# Fitting a minibinder to a ferredoxin domain

How does a helical protein grip a surface where greasy side chains, exposed backbone and charges of both signs lie close together? Burying nonpolar groups is generally favorable, but any polar group that loses its water needs a new partner. That is the problem posed by a loop-rich site on our target, a (2Fe-2S) ferredoxin domain-containing protein from Actinomycetes.

Target sequence: MTSRITVCRGCCCGTERKHPEVDHDHQLRVLREKLADVRVADCLDACEVSNVVVVQPSRAARTAGAKPVWVGSVLDDDAVRGVIDWVGAGGPGLAAPPPAVSARIVPAPSPKKT

Starting minibinder, 85 residues: SRLRRRASKLIFKTLREAKKLNRGNKGFKKDIKRLIRRAREYLALGAVIVVVNQGMYLFRKHKVKGAKKFTRLLKKAKKIWLAAN

This is the structural model for those sequences.
Amino acid sequence: MTSRITVCRGCCCGTERKHPEVDHDHQLRVLREKLADVRVADCLDACEVSNVVVVQPSRAARTAGAKPVWVGSVLDDDAVRGVIDWVGAGGPGLAAPPPAVSARIVPAPSPKKT
Amino acid sequence: SRLRRRASKLIFKTLREAKKLNRGNKGFKKDIKRLIRRAREYLALGAVIVVVNQGMYLFRKHKVKGAKKFTRLLKKAKKIWLAAN
């Protein structure tokens, strides 16, 4: 029905070591509070572009050809709000990503690792 | 966009100068070469924030010479890029 997001929390994503300036637990709480369908994955093999959120298209958009979108550098409130707003507007295939998201879209990593 | 092209030039100049000043740092040399290569693809997609953040991270990770200056220049390039509506 709606876009699902998958939040990477493992390896480099969500760590004080790499991103000491980010309150990673707060970031996840806000995403879960504002969005209905949030998954947490251990490692998405995207440490180079941490923190990563994958935005899945809704079922209808996926059927029409939309693909998951990988959003990197989710390291501030603008990124989090952008993801929330984009999902609320319909997500990939149904709405254009807001500027805060479009400036963070990266290629998906190799499909051999999850 | 003229502003995005200017921002891209500043980004690559900054990354290349950081590489040159720190050529004795083998870990940084490996990582920054990869970033310079990947940055072409990222910027073609419009992902300026990813490139800037990765550069600043590598400067911190490897304790590179000139990190303060290069970070300032990357932040400037980000502002120029984002101002280009």

Every structure and binding outcome here is computed, not measured.

The binder meets the site with helix 2, helix 3 and the loop between them. Each variant is made from, and compared with, the incumbent, the best design so far. Residues belong to the binder unless marked as the target's.

## G46Q

G46, in the loop, only grazes target S102 and A103. What does G46Q do to binding strength?

Predicted strength drops sharply, and the starting design stays. The variant has no reliable bound pose. The loop may need glycine's small size or its unusual backbone angles.

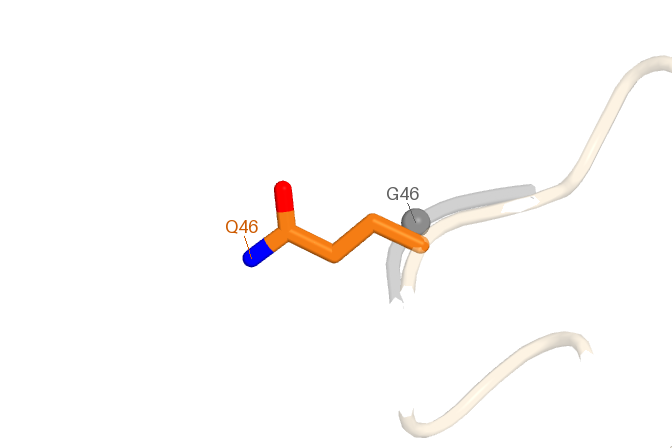
G46Q, with the old side chain gray and the new one orange; target residues, blue in the close-ups, are too distant to be drawn here. Throughout, dashed lines are the polar contacts of just the one model drawn; the text counts only contacts that most of the models share.

## L45F

L45, on helix 2, rests against target P107. Will L45F let the binder engage the target more strongly?

Yes, it is predicted to bind more strongly, and it becomes the incumbent. F45 lies across target I105, V106 and P107, while Y42 gains a hydrogen bond to target E48. The broad ring probably covers this nonpolar stretch more fully than leucine does.

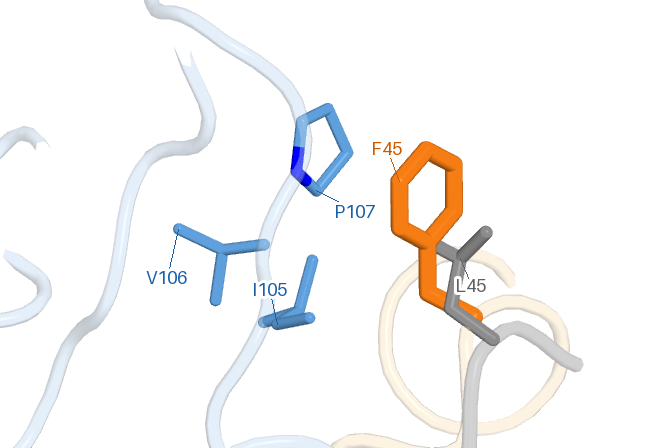
L45F beside target I105, V106 and P107.

## E41D + Q54R

E41 on helix 2 contacts target P107, and Q54 on helix 3 contacts target E48. Does this pair of swaps improve, impair or maintain binding?

It is expected to impair binding and is dropped. The shorter D41 makes no lasting contact, and R54 still meets target E48 but brings positive charge near target K18. Hydrogen bonds from Y42 to target E48 and from R60 to the backbone of target K18 disappear. Lost packing, repulsion or both could be responsible.

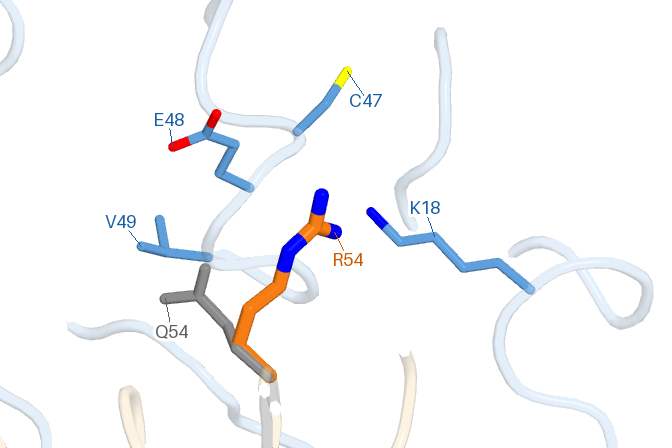
Q54R with target K18, C47, E48 and V49.

## R38L

In the incumbent, R38 on helix 2 forms a salt bridge with target E48. How does R38L affect binding strength?

Computed strength decreases, so arginine stays. Leucine touches target E48 but cannot pair with its charge, and Y42 loses its hydrogen bond to the same residue. The carboxylate is probably left short of polar partners.

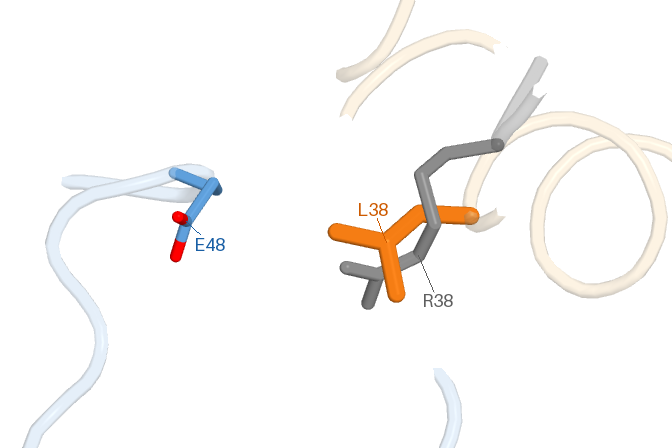
R38L beside target E48.

## V48Y

V48, at the start of helix 3, makes a backbone-to-backbone hydrogen bond with target A103. Will V48Y give a firmer hold?

No, the modelled hold is far weaker, and valine remains. Y48 leans on target A103, but the backbone bonds to that residue from both position 48 and I49 are gone. The bulky ring seems to push the helix end out of alignment: a side-chain swap can disturb a main-chain contact.

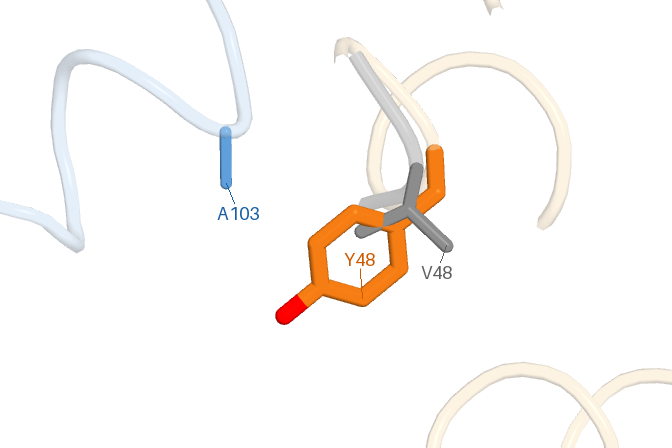
V48Y beside target A103.

## R38I + Y42V

R38 pairs with target E48. Y42, a turn along helix 2, hydrogen-bonds to that glutamate and covers target V49, V106 and P107. Do two branched nonpolar residues help, hurt or change nothing?

They are predicted to hurt binding badly, and neither is kept. I38 touches target E48 without a salt bridge, and V42 only skims target V106 and P107. Losing polar partners and packing together is the likely cause, though each swap's share is unknown.

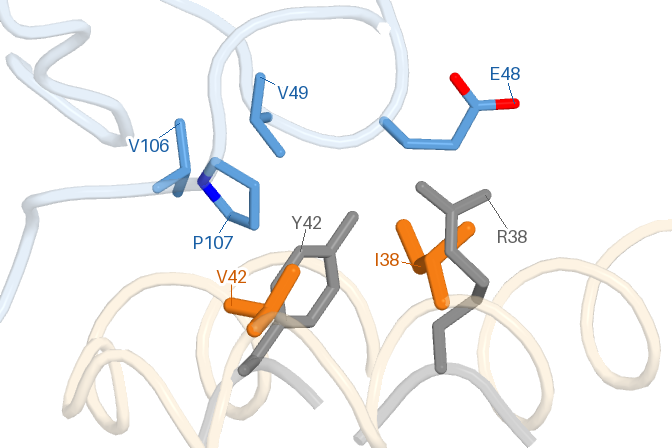
R38I + Y42V with target E48, V49, V106 and P107.

## V50I

V50, on helix 3, nestles among target V49, G72, R104 and V106. What impact does the extra carbon of V50I have?

Predicted binding strength falls steeply, and the incumbent stands. I50 loses target V49 and picks up target S73. Elsewhere, N53 packs against target S73 and R60 pairs with target E21, but E41 leaves target P107, and target E48 loses Y42's hydrogen bond and Q54's packing. This suggests a space so snug that a little added bulk shifts the whole interface.

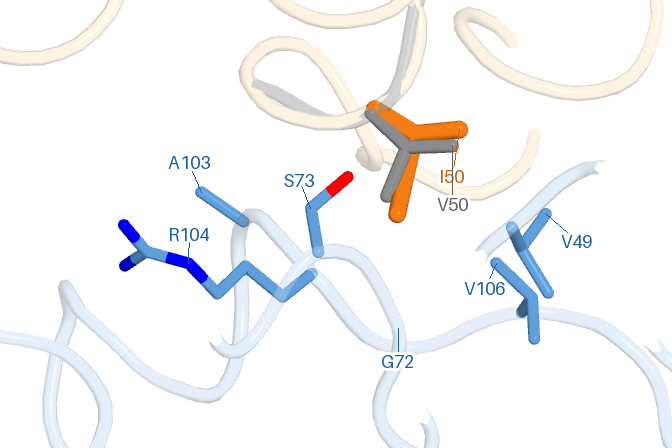
V50I among target V49, G72, S73, R104 and V106.

## F45K + R60Y

F45 covers target I105, V106 and P107, while R60 on helix 3 hydrogen-bonds to the backbone of target K18. Will these swaps tighten the association?

No, the computed association is much weaker, and both are discarded. K45 reaches only target P107, Y60 finds no stable partner, and Y42's bond to target E48 goes. Charged, flexible lysine is probably a poor cover for the nonpolar patch, although R60Y may contribute too.

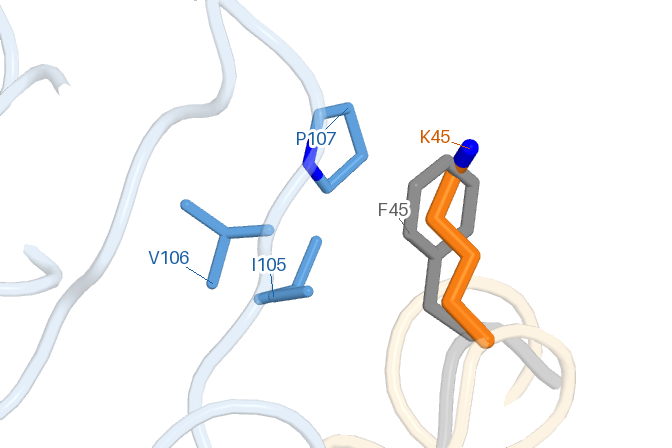
F45K beside target I105, V106 and P107.

## A47D + I49Q

A47, in the loop, touches target R104. I49, on helix 3, sits against target A103 and R104 and shares a backbone hydrogen bond with the former. Does making both polar improve, impair or maintain binding?

The prediction is severe impairment, with no dependable pose, so the incumbent holds. Aspartate might look like a partner for target R104, but this close approach may leave polar groups stripped of water. Neither swap can be blamed alone.

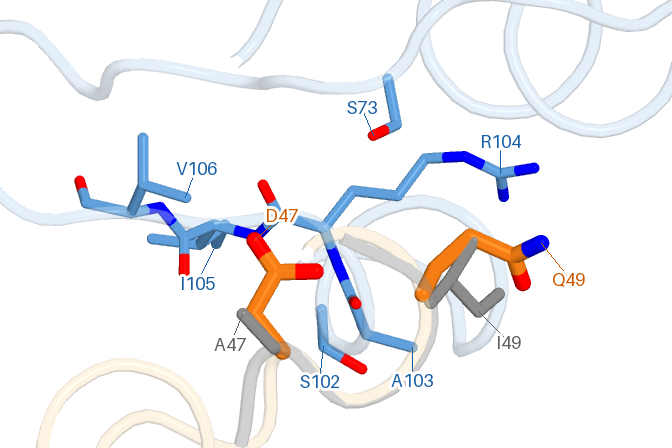
A47D + I49Q laid onto the incumbent's pose, with target S73 and S102 through V106.

## Q54E + F70Y

Q54 lies against target E48, while F70, on helix 4, has no consistent target contact. What happens to binding strength when both change?

Modelled strength increases, and both swaps join the incumbent. E54 still touches target E48 and forms a salt bridge with target K18, although R60 loses its bond to that lysine's backbone. Y70 stays out of contact. The new charge pair is a plausible explanation, but the swaps are not tested separately.

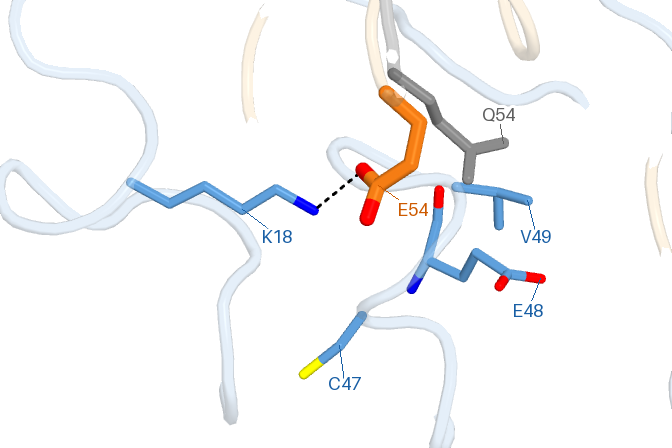
Q54E with target K18, C47, E48 and V49.

## A47Y + Y57E

A47 meets target R104, and Y57 on helix 3 lies along target K18. Will these swaps let the binder engage more strongly?

No, it is predicted to engage far less strongly, and the variant is set aside. No trustworthy pose emerges to explain why. Tyrosine may crowd the loop, or glutamate may fail to replace the ring's packing against the lysine.

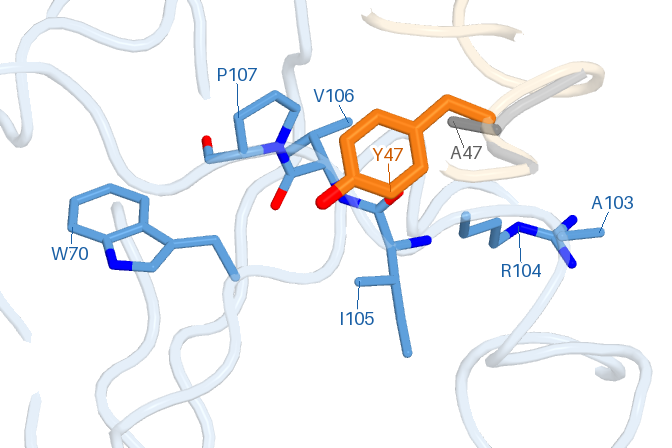
A47Y laid onto the incumbent's pose, with target W70 and A103 through P107.

## E54P

E54 pairs with target K18 and touches target E48. Is binding better, worse or unchanged with proline there?

It is expected to be far worse, so glutamate stays. The binder cannot be placed with confidence. Proline removes the charge and lacks the backbone NH a helix relies on, so it probably distorts helix 3 as well.

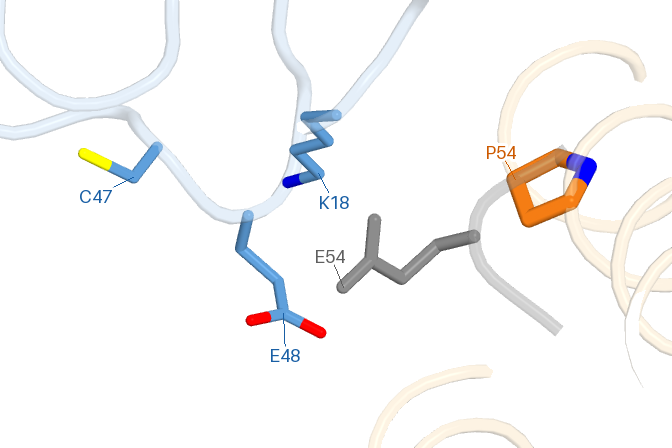
E54P with target K18, C47 and E48.

## E54R

E54 has both a positive and a negative neighbor, target K18 and E48. How does reversing its charge change binding strength?

Computed strength decreases greatly, and the swap is rejected. R54 still touches target E48, but the salt bridge to target K18 gives way to a close approach of like charges. As with E41D + Q54R, the lysine appears to decide which charge suits this position.

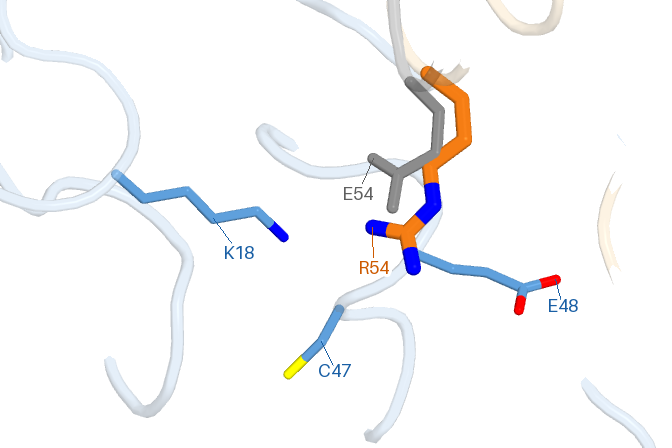
E54R with target K18, C47 and E48.

## E41R + A47G

E41 rests on target P107, and A47 on target R104. Will this pair strengthen the grip?

Yes, the predicted grip is stronger, and both swaps are carried forward. R41 keeps the contact with target P107, while G47 trades side-chain packing for a backbone hydrogen bond with target I105. Around target E48, R38 loses some packing and E54's like charge comes close. Glycine may let the two main chains draw together, though R41 could share the credit.

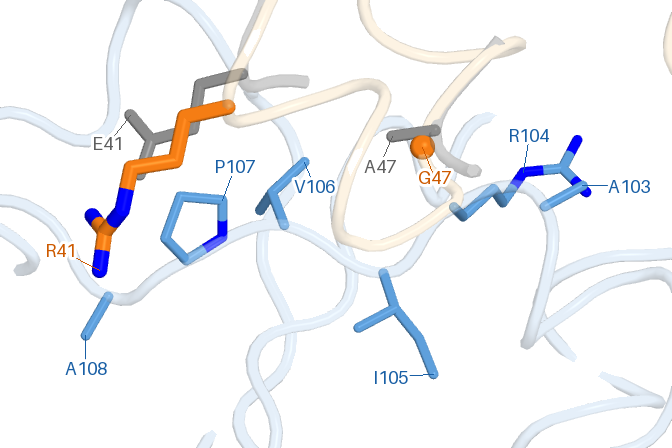
E41R + A47G with target A103 through A108.

## Y42N + L82F

Y42 hydrogen-bonds to target E48 and presses against target E48, V49, V106 and P107. L82, on helix 4, just brushes target A103. Do these swaps improve, impair or maintain binding?

They are predicted to impair it heavily and are not retained. N42 touches only target V106. F82 now sits against target A103, R38 regains packing on target E48, and E54 eases away from that charge. These changes apparently cannot replace the tyrosine, which fits the result of R38I + Y42V, though neither variant isolates position 42.

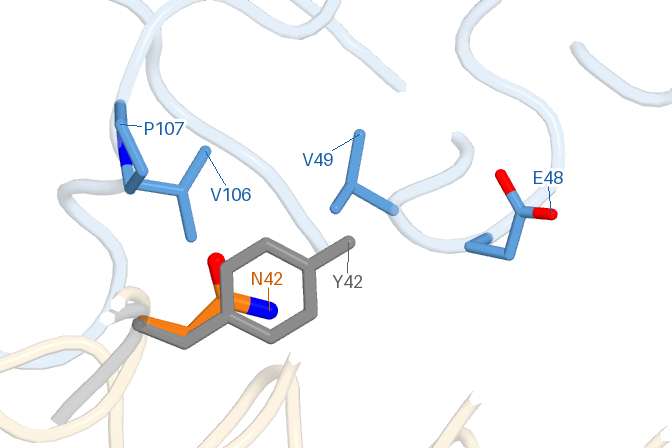
Y42N with target E48, V49, V106 and P107.

## F45L + E54Q

F45 spans target I105, V106 and P107, and E54 pairs with target K18 while lying close to target E48. What does restoring both starting residues do to binding strength?

Modelled strength drops a long way, and the incumbent remains. L45 reaches the same residues, perhaps less fully. Q54 hydrogen-bonds to the backbone of target E48 but forms no salt bridge. Y42's packing on target E48 and N53's hydrogen bond to target S73 also vanish. The smaller side chain and the missing charge may both matter.

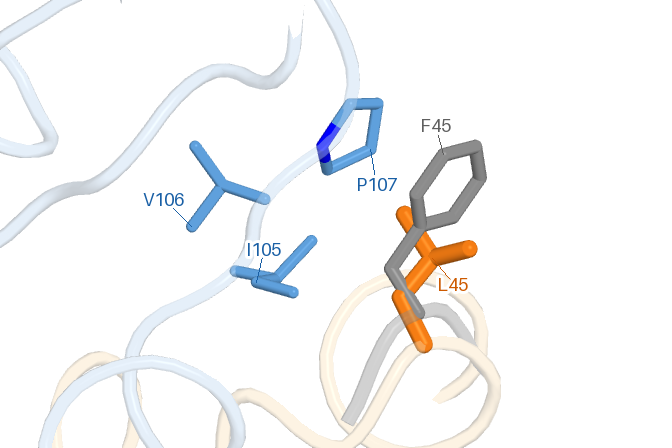
F45L beside target I105, V106 and P107.

## E41R + L45F + A47G + Q54E + F70Y

The best design carries these five swaps. It is predicted to bind far better than the start, and its interface is modelled with confidence.

Final sequence: SRLRRRASKLIFKTLREAKKLNRGNKGFKKDIKRLIRRARRYLAFGGVIVVVNEGMYLFRKHKVKGAKKYTRLLKKAKKIWLAAN

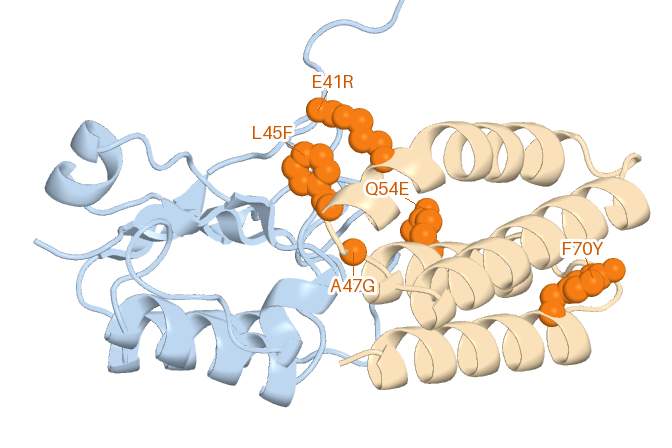
The final complex, with the target pale blue, the binder pale orange and side chains that differ from the start as orange spheres.

## What this target wants

On helix 2, the predictions favor aromatic cover for the target's nonpolar stretch from I105 to P107, supplied by F45 and Y42. They also favor polar partners for target E48: the charge of R38 and the hydroxyl of Y42.

Around the loop, they favor a close fit. Glycine appears to suit positions 46 and 47, with G47 bonding to the backbone of target I105, and V48 and I49 to that of target A103. Position 50 prefers valine even to isoleucine. Farther along helix 3, N53 bonds to target S73, while target K18 is met by a negative charge at 54 and the ring of Y57.

The predictions argue against added bulk at 46, 47, 48 or 50, smaller or polar replacements for the rings at 42 and 45, a nonpolar residue at 38, and arginine or proline at 54.